# Reading a Nanobody Interface on a DUF91 Protein, One Mutant at a Time

The target is a DUF91 domain-containing protein from the archaeon Candidatus Bathyarchaeota; DUF stands for "domain of unknown function". The binder is a nanobody, a small single-domain antibody fragment that usually grips its target through three loops, CDR1 to CDR3. Every structure and every binding outcome below was calculated, not observed in a lab.

Target sequence: MREAVLANPSLIEEGFKPISFEKKVKPGFIDVYGVDSKGRLVVVELKRSPAGREAVLQLARYLESLKGEAGRKIRGILAAPGLRKGAQKMLEKLDMEYKHLDPKLCFETLRKWKHRKISDYFKKTAAD

Starting nanobody: EVQLVESGGGLVQAGGSLRLSCVASGIIIELHWIAWYRQPPGNERDWVATIHGDDIRYADSVKGRFTVSRDNAKNTLYLQMNSLEPEDTATYYCWDYNNLIWGQGTLVTVSS

In silico complex, binder last:
């Protein structure tokens, strides 16, 4: 999923730009750290399977760790193929966002980029 | 030891112009995501503009009046402010998205 977002950041939203991937913060590593079209900080948590409350809480911990340094509200987006019981209500309570992101669309995105032979975007890495 | 230092603020008449500077140390400013923000008296910080490489984005309230530029040799970001209005009165800050560092700010006062 991270590779697909690198290839096409619009999978998250139009105008979204990643600044870094796996950004180290105190409680762990943020999957995607970026900026939206209005200059706001955006933290994205990526899940390959339907996301539960624990993923929402993990995202909330990342946002809280950055809040003091940024001095402003930070957008949190949970990108997953679905939400498990209780996750939607928790996102709403914590003022965080859900983005439906289908693994099939991610594979299609990467397939299109490979046909363009954009080797620099998909350099062989030991990510797997 | 990343540091951002703003300068160039002052008192200006409505309709006037100012150029602010943001001098960076400990980073190469061209390689980072940098923003201008402003904080009107008694209010929250408002986004003004963001620059990275050739990608420059402006808040709707300043489009056409404010211009961001960069001098890579001086490691400095500029904010050219034209057609200033009393509503532009604020302390103006640089922000480095990559390091989460604010500058100290420079005060701009626009009088009627």
């Amino acid at each position: 999923m991270r590779e697909a977002v690198l290839a096409n950041p619009s999978l998250i939203e139009e105008g979204f730009k990643p600044i870094s991937f796996e950004k180290k913060v105190k409680p762990g590593f943020i999957d995607v750290y970026g900026v939206d079209s209005k200059g706001r900080l955006v933290v994205v948590e990526l899940k390959r399977s339907p996301a539960g409350r624990e993923a929402v809480l993990q995202l909330a911990r990342y946002l809280e760790s950055l809040k003091g340094e940024a001095g402003r509200k930070i957008r949190g987006i949970l990108a997953a193929p679905g939400l498990r019981k209780g996750a939607q209500k928790m996102l709403e309570k914590l003022d965080m966002e859900y983005k439906h992101l289908d693994p099939k669309l991610c594979f299609e995105t990467l397939r299109k980029w490979k046909h363009r032979k954009i080797s620099d975007y998909f350099k062989k890495t030991a990510a797997d | 030891e990343v540091q951002l230092v703003e300068s160039g603020g002052g008192l200006v008449q409505a309709g006037g112009s100012l150029r602010l500077s943001c001098v960076a140390s400990g980073i190469i400013i061209e390689l980072h995501w940098i923003a201008w923000y402003r904080q009107p008296p008694g209010n929250e910080r408002d986004w003004v503009a963001t620059i990275h490489g050739d990608d420059i984005r402006y808040a709707d309230s300043v489009k056409g009046r404010f211009t961001v530029s960069r001098d890579n040799a001086k490691n400095t970001l500029y904010l050219q402010m034209n057609s200033l209005e009393p509503e532009d009165t604020a302390t103006y800050y640089c922000w480095d998205y990559n390091n989460l560092i604010w500058g100290q700010g420079t005060l701009v006062t626009v009088s009627s």

Residues are numbered sequentially along each chain, not by an antibody scheme.

The site on the target combines strand residues (K17, I19, Y33, V35, D36, G39, L41), a stretch of helix (L66, E69, A70) and nearby loops (G15, K23, S37, K38, R72). It offers a greasy patch around I19 and V35, exposed backbone, and several charges. In the starting model, binder residues W33 in CDR1, R57 in CDR2, and W95, Y97, N98 and L100 in CDR3 all met it, helped by framework residues Y37, W47 and W102.

Each mutant was built on the best design so far, and replaced it only if its predicted binding was stronger.

## 1. W33→F + H52→G

With the starting design as the baseline, W33→F + H52→G sharply lowered predicted affinity for the target. W33, in CDR1, had rested against the target's K17, I19 and V35, while H52, in CDR2, had no steady contact. The model could not place the mutant with confidence, so its new contacts can't be read. Phenylalanine is smaller than tryptophan and may have filled the greasy patch less well. The starting design remained the baseline.

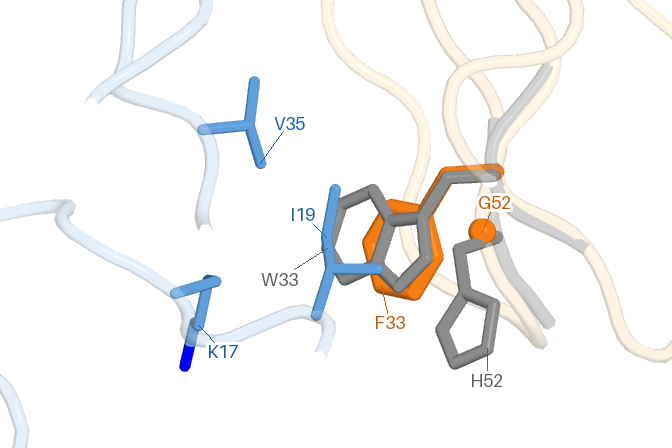
W33→F + H52→G laid onto the earlier design's pose, with the old side chains in gray, the new ones in orange and target residues K17, I19 and V35 in blue. In every panel, a dashed line is a polar contact in that particular model; only those that persist from model to model count as bonds in the text.

## 2. T50→H + Y97→T

What T50→H + Y97→T did to predicted binding was weaken it, by a wide margin. T50, in CDR2, only brushed the target's G39. Y97, in CDR3, did far more: it lay against I19, V35, G39 and L41, its side chain hydrogen-bonded to the backbone of G39, and its own backbone hydrogen-bonded to Y33. Threonine has no aromatic ring, so much of that packing was probably lost, though no reliable pose emerged to confirm it. The starting design stayed in place.

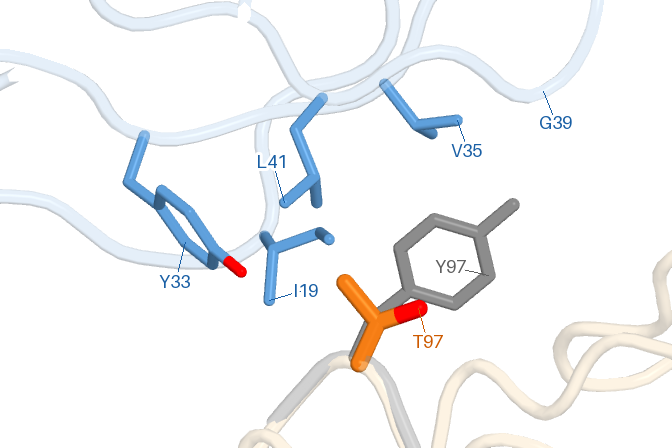
Y97→T laid onto the earlier design's pose, with target residues I19, Y33, V35, G39 and L41.

## 3. R57→V + N98→M

Predicted affinity flag for R57→V + N98→M: down, and steeply. R57, in CDR2, used its side chain to hydrogen-bond to the backbone of the target's G15 and D36, and it leaned on S37 despite sitting near the like-charged K17. Valine's side chain cannot hydrogen-bond, which may have cost the design those links. N98, in CDR3, bonded to K23 through its backbone, a link that does not strictly require asparagine. With both changed and no trustworthy pose, the blame can't be divided. The baseline did not move.

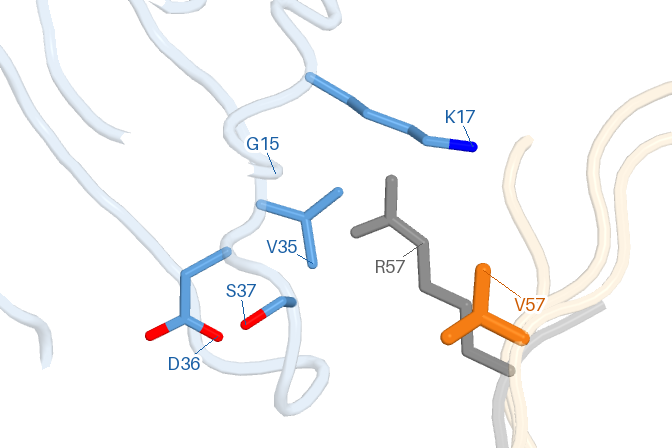
R57→V, with target residues G15, K17, V35, D36 and S37.

## 4. Y97→W + N98→I

Y97→W + N98→I was, by prediction, a large setback. Position 97 kept an aromatic ring, but tryptophan is bulkier than tyrosine and lacks its hydroxyl. Either difference could have disturbed the fit against the target's I19, V35, G39 and L41, or the side-chain bond to G39. N98→I also replaced a polar residue with a greasy one beside K23. The mutant's contacts were too uncertain to interpret, and the starting design carried on.

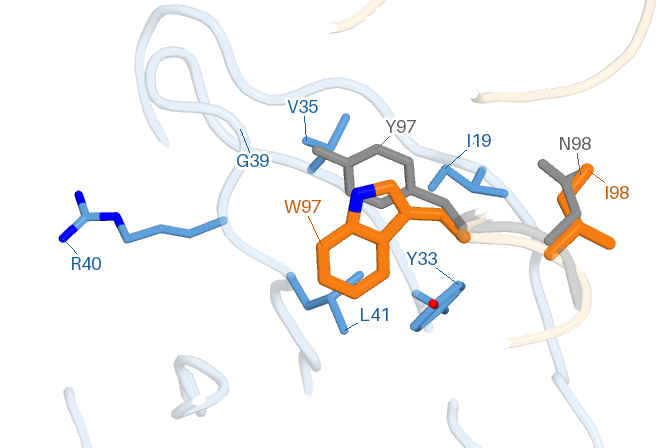
Y97→W + N98→I laid onto the earlier design's pose, with target residues I19, Y33, V35, G39, R40 and L41.

## 5. D55→T + Y97→E

Under D55→T + Y97→E, the modelled interface with the target became much weaker. D55, in CDR2, had only a marginal contact with the target's K17, and threonine removed its negative charge. Y97 again looks the likelier source of trouble: glutamate has no ring and would bring a charge to the greasy surface of I19 and V35. That is an inference, since the model gave no dependable placement. The starting design was still the one to beat.

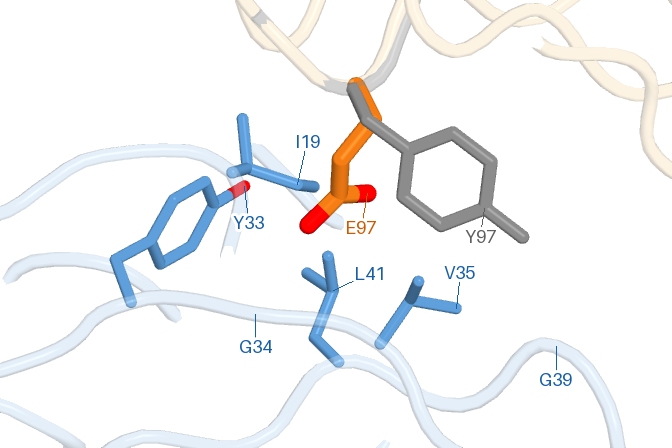
Y97→E laid onto the earlier design's pose, with target residues I19, Y33, G34, V35, G39 and L41.

## 6. T50→N + L100→H

In terms of binding the target, T50→N + L100→H made the binder, on prediction, far inferior to the best design so far. T50 had little contact to lose, just a light touch on G39. L100, in CDR3, sat against the target's E69. Histidine is more polar than leucine and differently shaped, so it may not have replaced that packing. The computed pose was too unsure to show what took its place. Neither substitution was kept.

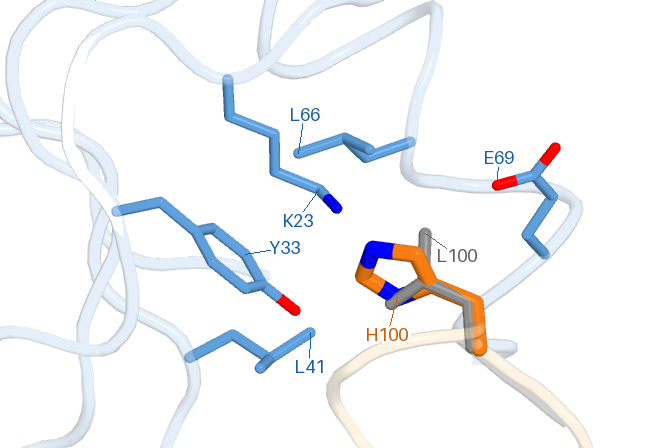
L100→H laid onto the earlier design's pose, with target residues K23, Y33, L41, L66 and E69.

## 7. W95→Y + L100→K

Against the unchanged starting design, W95→Y + L100→K lowered predicted affinity by a large amount. Both positions are in CDR3 and face the target's helix: W95 packed on E69 and A70, L100 on E69. Lysine's positive charge might be expected to suit the negative E69, yet any such attraction did not rescue the mutant. Tyrosine is also smaller than tryptophan, so packing may have suffered at both positions. No confident pose was available to separate them, and the baseline held.

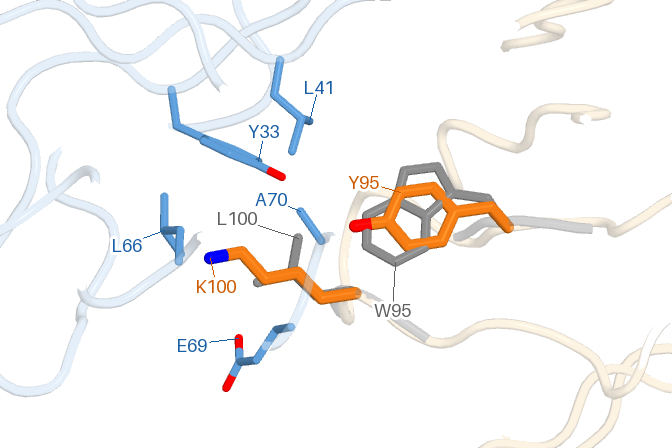
W95→Y + L100→K laid onto the earlier design's pose, with target residues Y33, L41, L66, E69 and A70.

## 8. W95→Y + L100→I

What W95→Y + L100→I did to predicted binding was weaken it greatly. This mutant kept position 100 greasy, since isoleucine is the same size as leucine but branched differently. Lost greasiness at 100 therefore can't be the explanation here. The smaller ring at 95, the new shape at 100, or both may have upset the packing against E69 and A70. The model's placement was too doubtful to say more, and the starting design remained.

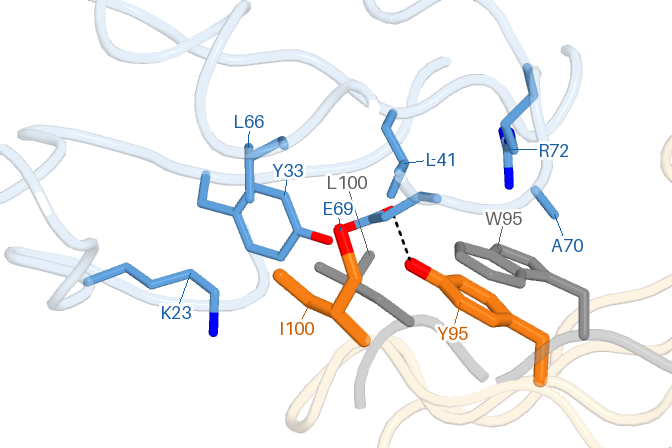
W95→Y + L100→I, with target residues K23, Y33, L41, L66, E69, A70 and R72.

## 9. Y97→K + L100→M

The predicted affinity flag for Y97→K + L100→M pointed down, and far down. Lysine at 97 gave up the aromatic ring and brought a positive charge to the surface formed by I19 and V35. Methionine at 100 stayed greasy but is longer and more flexible than leucine. The loss of tyrosine's ring is a reasonable suspect, but the two changes came together and their contacts could not be resolved. The starting design was retained.

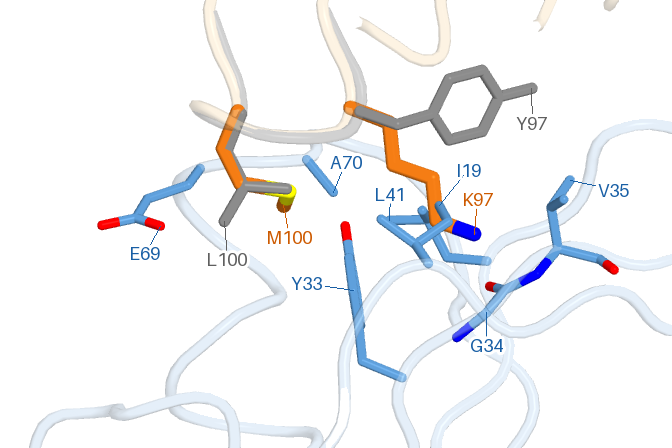
Y97→K + L100→M laid onto the earlier design's pose, with target residues I19, Y33, G34, V35, L41, E69 and A70.

## 10. T50→L + L100→H

T50→L + L100→H was likely another big setback, going by the prediction. Histidine returned to position 100, this time with a greasy leucine at 50, near the target's G39. Neither polar asparagine nor greasy leucine at 50 accompanied a good result with L100→H. That fits a problem at 100, where leucine had met E69, but it doesn't prove one. The pose was again unreliable, and the baseline was unchanged.

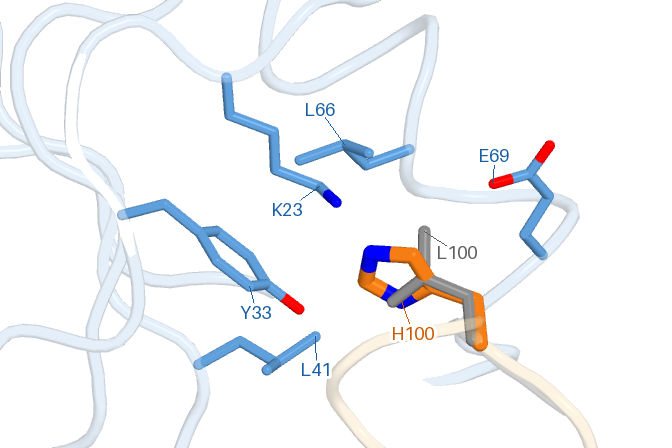
L100→H laid onto the earlier design's pose, with target residues K23, Y33, L41, L66 and E69.

## 11. N98→Y + L100→S

Under N98→Y + L100→S, the interface was predicted to become far weaker. Serine is small and polar, so it probably gave up most of leucine's packing on the target's E69. Tyrosine at 98 put a large ring where asparagine had bonded to K23 through its backbone, and that bulk may not have fitted. The model offered no firm view of either side chain. The starting design stood.

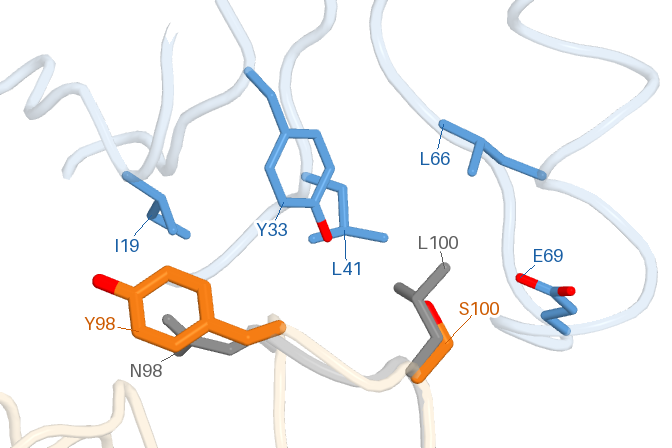
N98→Y + L100→S laid onto the earlier design's pose, with target residues I19, Y33, L41, L66 and E69.

## 12. I34→M + L100→D

I34→M + L100→D presumably made the binder much inferior to the best design so far. I34, in CDR1, had no steady contact with the target, and methionine is also greasy. L100→D was the more drastic change, placing a negative charge beside the target's negative E69, where repulsion is plausible. The mutant's pose was not clear enough to test that idea. Neither change went forward.

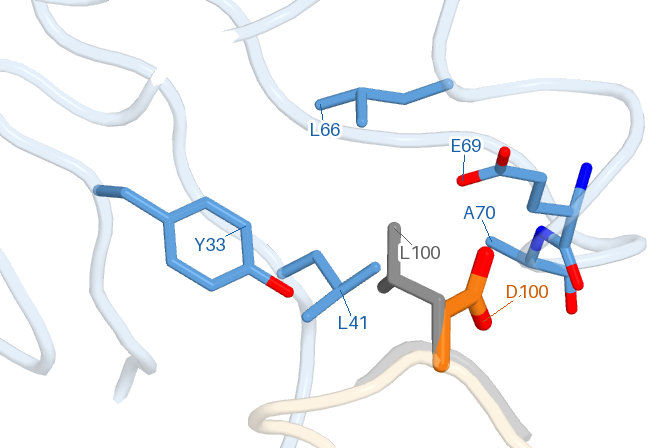
L100→D laid onto the earlier design's pose, with target residues Y33, L41, L66, E69 and A70.

## 13. H52→G + D54→G

Measured against the starting design, H52→G + D54→G raised predicted affinity for the target, and it became the new best design so far. Both positions are in CDR2, and neither had a steady contact with the target before or after. Glycine is small and flexible, which may have let the loop settle differently, but the contacts don't explain the gain. H52→G had also appeared in the first mutant, which makes its partner there, W33→F, the stronger suspect for that loss.

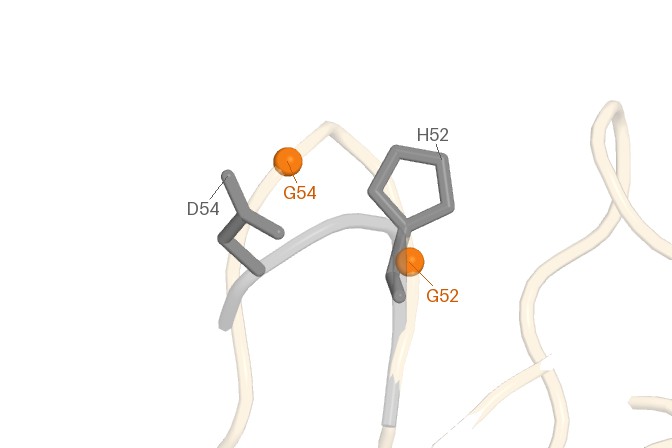
H52→G + D54→G in CDR2, with no target residue close enough to be drawn.

## 14. R57→N + N98→G

What R57→N + N98→G did to predicted binding was weaken it, though less drastically than many earlier mutants. R57's side-chain bonds to the backbone of the target's G15 and D36 gave way to a single bond from N57 to K17. G98 kept the backbone bond to K23. Elsewhere, the binder's W47 gained packing on S37, and D55 formed a salt bridge with K17. These gains evidently didn't compensate; asparagine's shorter reach may be why. The double-glycine design stayed on top.

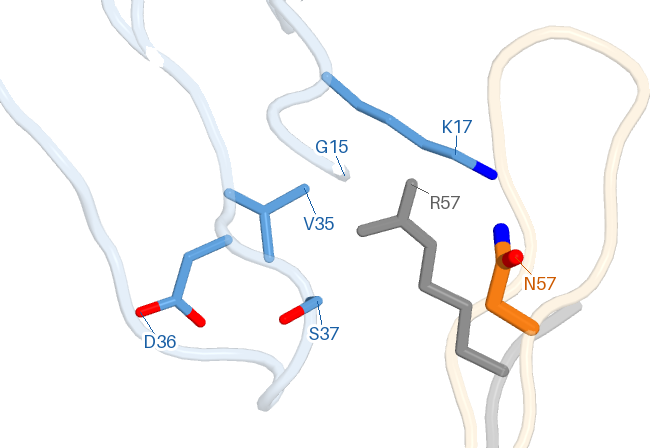
R57→N, with target residues G15, K17, V35, D36 and S37.

## 15. I28→T + L31→N

The predicted affinity flag for I28→T + L31→N read up, making this the new best design so far, with both CDR2 glycines still in place. Positions 28 and 31 are in CDR1, and neither steadily touched the target before or after. The binder's W102 even lost its hydrogen bond to the backbone of A70. Contacts therefore don't account for the gain. Swapping greasy side chains for polar ones away from the target may simply suit the loop better.

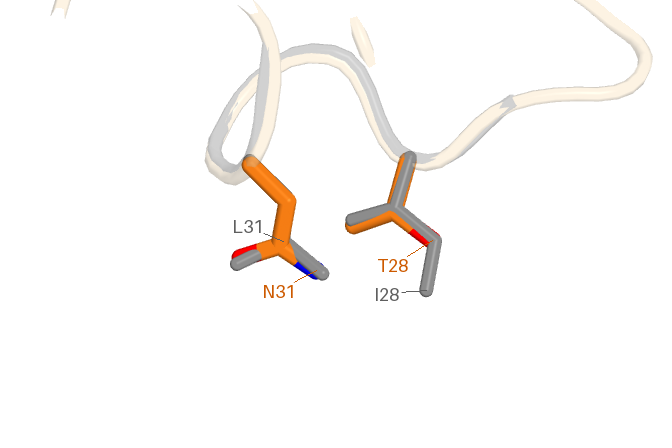
I28→T + L31→N in CDR1, with no target residue close enough to be drawn.

## 16. D55→F + Y97→F

D55→F + Y97→F was likely a severe setback, according to the model. Phenylalanine at 97 kept the ring but lost tyrosine's hydroxyl, so its side chain could no longer hydrogen-bond to the backbone of the target's G39. That may have mattered. D55→F also replaced a negative charge near K17 with a bulky ring, and no reliable pose showed which change hurt more. The best design so far was untouched.

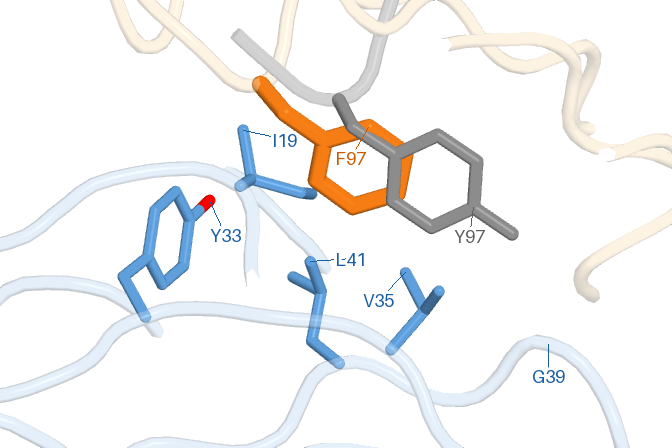
Y97→F, with target residues I19, Y33, V35, G39 and L41.

## 17. G52→H + L100→I

Under G52→H + L100→I, the interface was predicted to become much weaker. The first substitution restored the original histidine, which again made no steady contact. At 100, leucine had packed on the target's E69 and A70; isoleucine met K23, Y33 and E69 instead. It touched more residues but lost A70, so leucine's shape may matter more than the number of neighbors. The histidine may also have contributed. Neither change was kept.

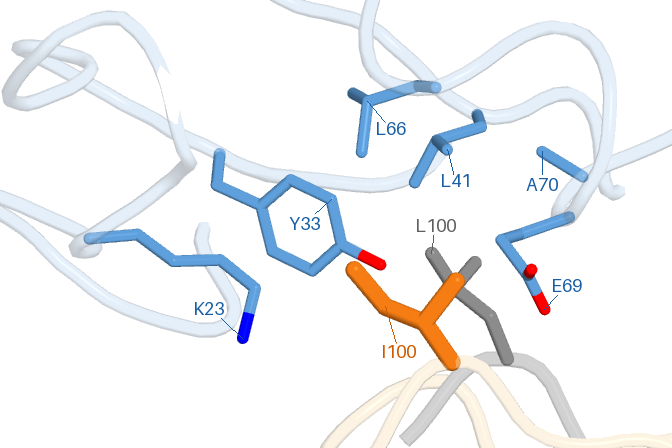
L100→I, with target residues K23, Y33, L41, L66, E69 and A70.

## The final design

The best design overall was the one from mutant 15, carrying I28→T, L31→N, H52→G and D54→G. Its predicted binding was far stronger than the starting design's, and its modelled interface was moderately confident.

Final nanobody: EVQLVESGGGLVQAGGSLRLSCVASGITIENHWIAWYRQPPGNERDWVATIGGGDIRYADSVKGRFTVSRDNAKNTLYLQMNSLEPEDTATYYCWDYNNLIWGQGTLVTVSS

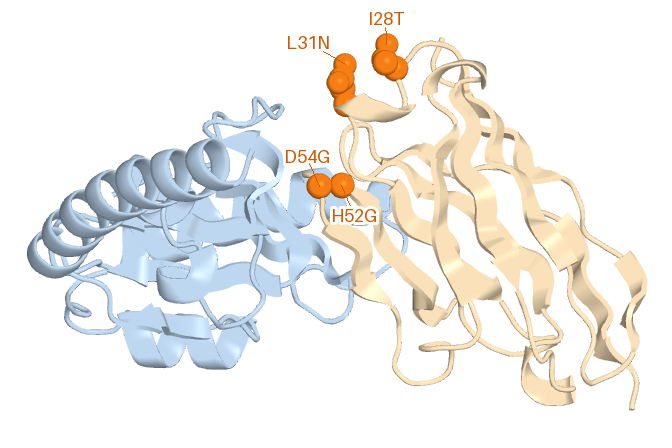
The whole final complex, with the target in pale blue, the binder in pale orange and the side chains that differ from the start as orange spheres.

## What this target wants from a binder

The predictions favor leaving the main contact residues alone and adjusting the loops around them. All four retained substitutions sit at positions without steady target contact, and they arrived in pairs, so no single one can claim the credit.

Position 97 appears to want tyrosine: a ring for the greasy patch around I19 and V35, plus a hydroxyl for the backbone of G39. Threonine, tryptophan, glutamate, lysine and phenylalanine each lacked one or both, and every mutant carrying them was predicted to be far worse, though always with a second change present.

Position 100 appears to want leucine against E69 and A70. Polar and charged replacements fared badly, but so did isoleucine and methionine, so greasiness alone is not enough. Position 33 probably wants tryptophan's broad ring against K17, I19 and V35. Tryptophan at 95 is a sensible default, though it was only ever changed alongside L100.

At 57, a long side chain able to hydrogen-bond to the backbone of G15 and D36 looks best; valine and asparagine both accompanied losses. N98 is less clear. Its bond to K23 comes from the backbone and survived a change to glycine, yet no mutant altered there improved. Changes at T50 and D55 always came with one at Y97 or L100, so they remain unjudged.

The predictions advise against trimming the aromatic residues, putting charge on the greasy patch, or reshaping L100. They look more kindly on small or polar substitutions in the parts of CDR1 and CDR2 that don't touch the target.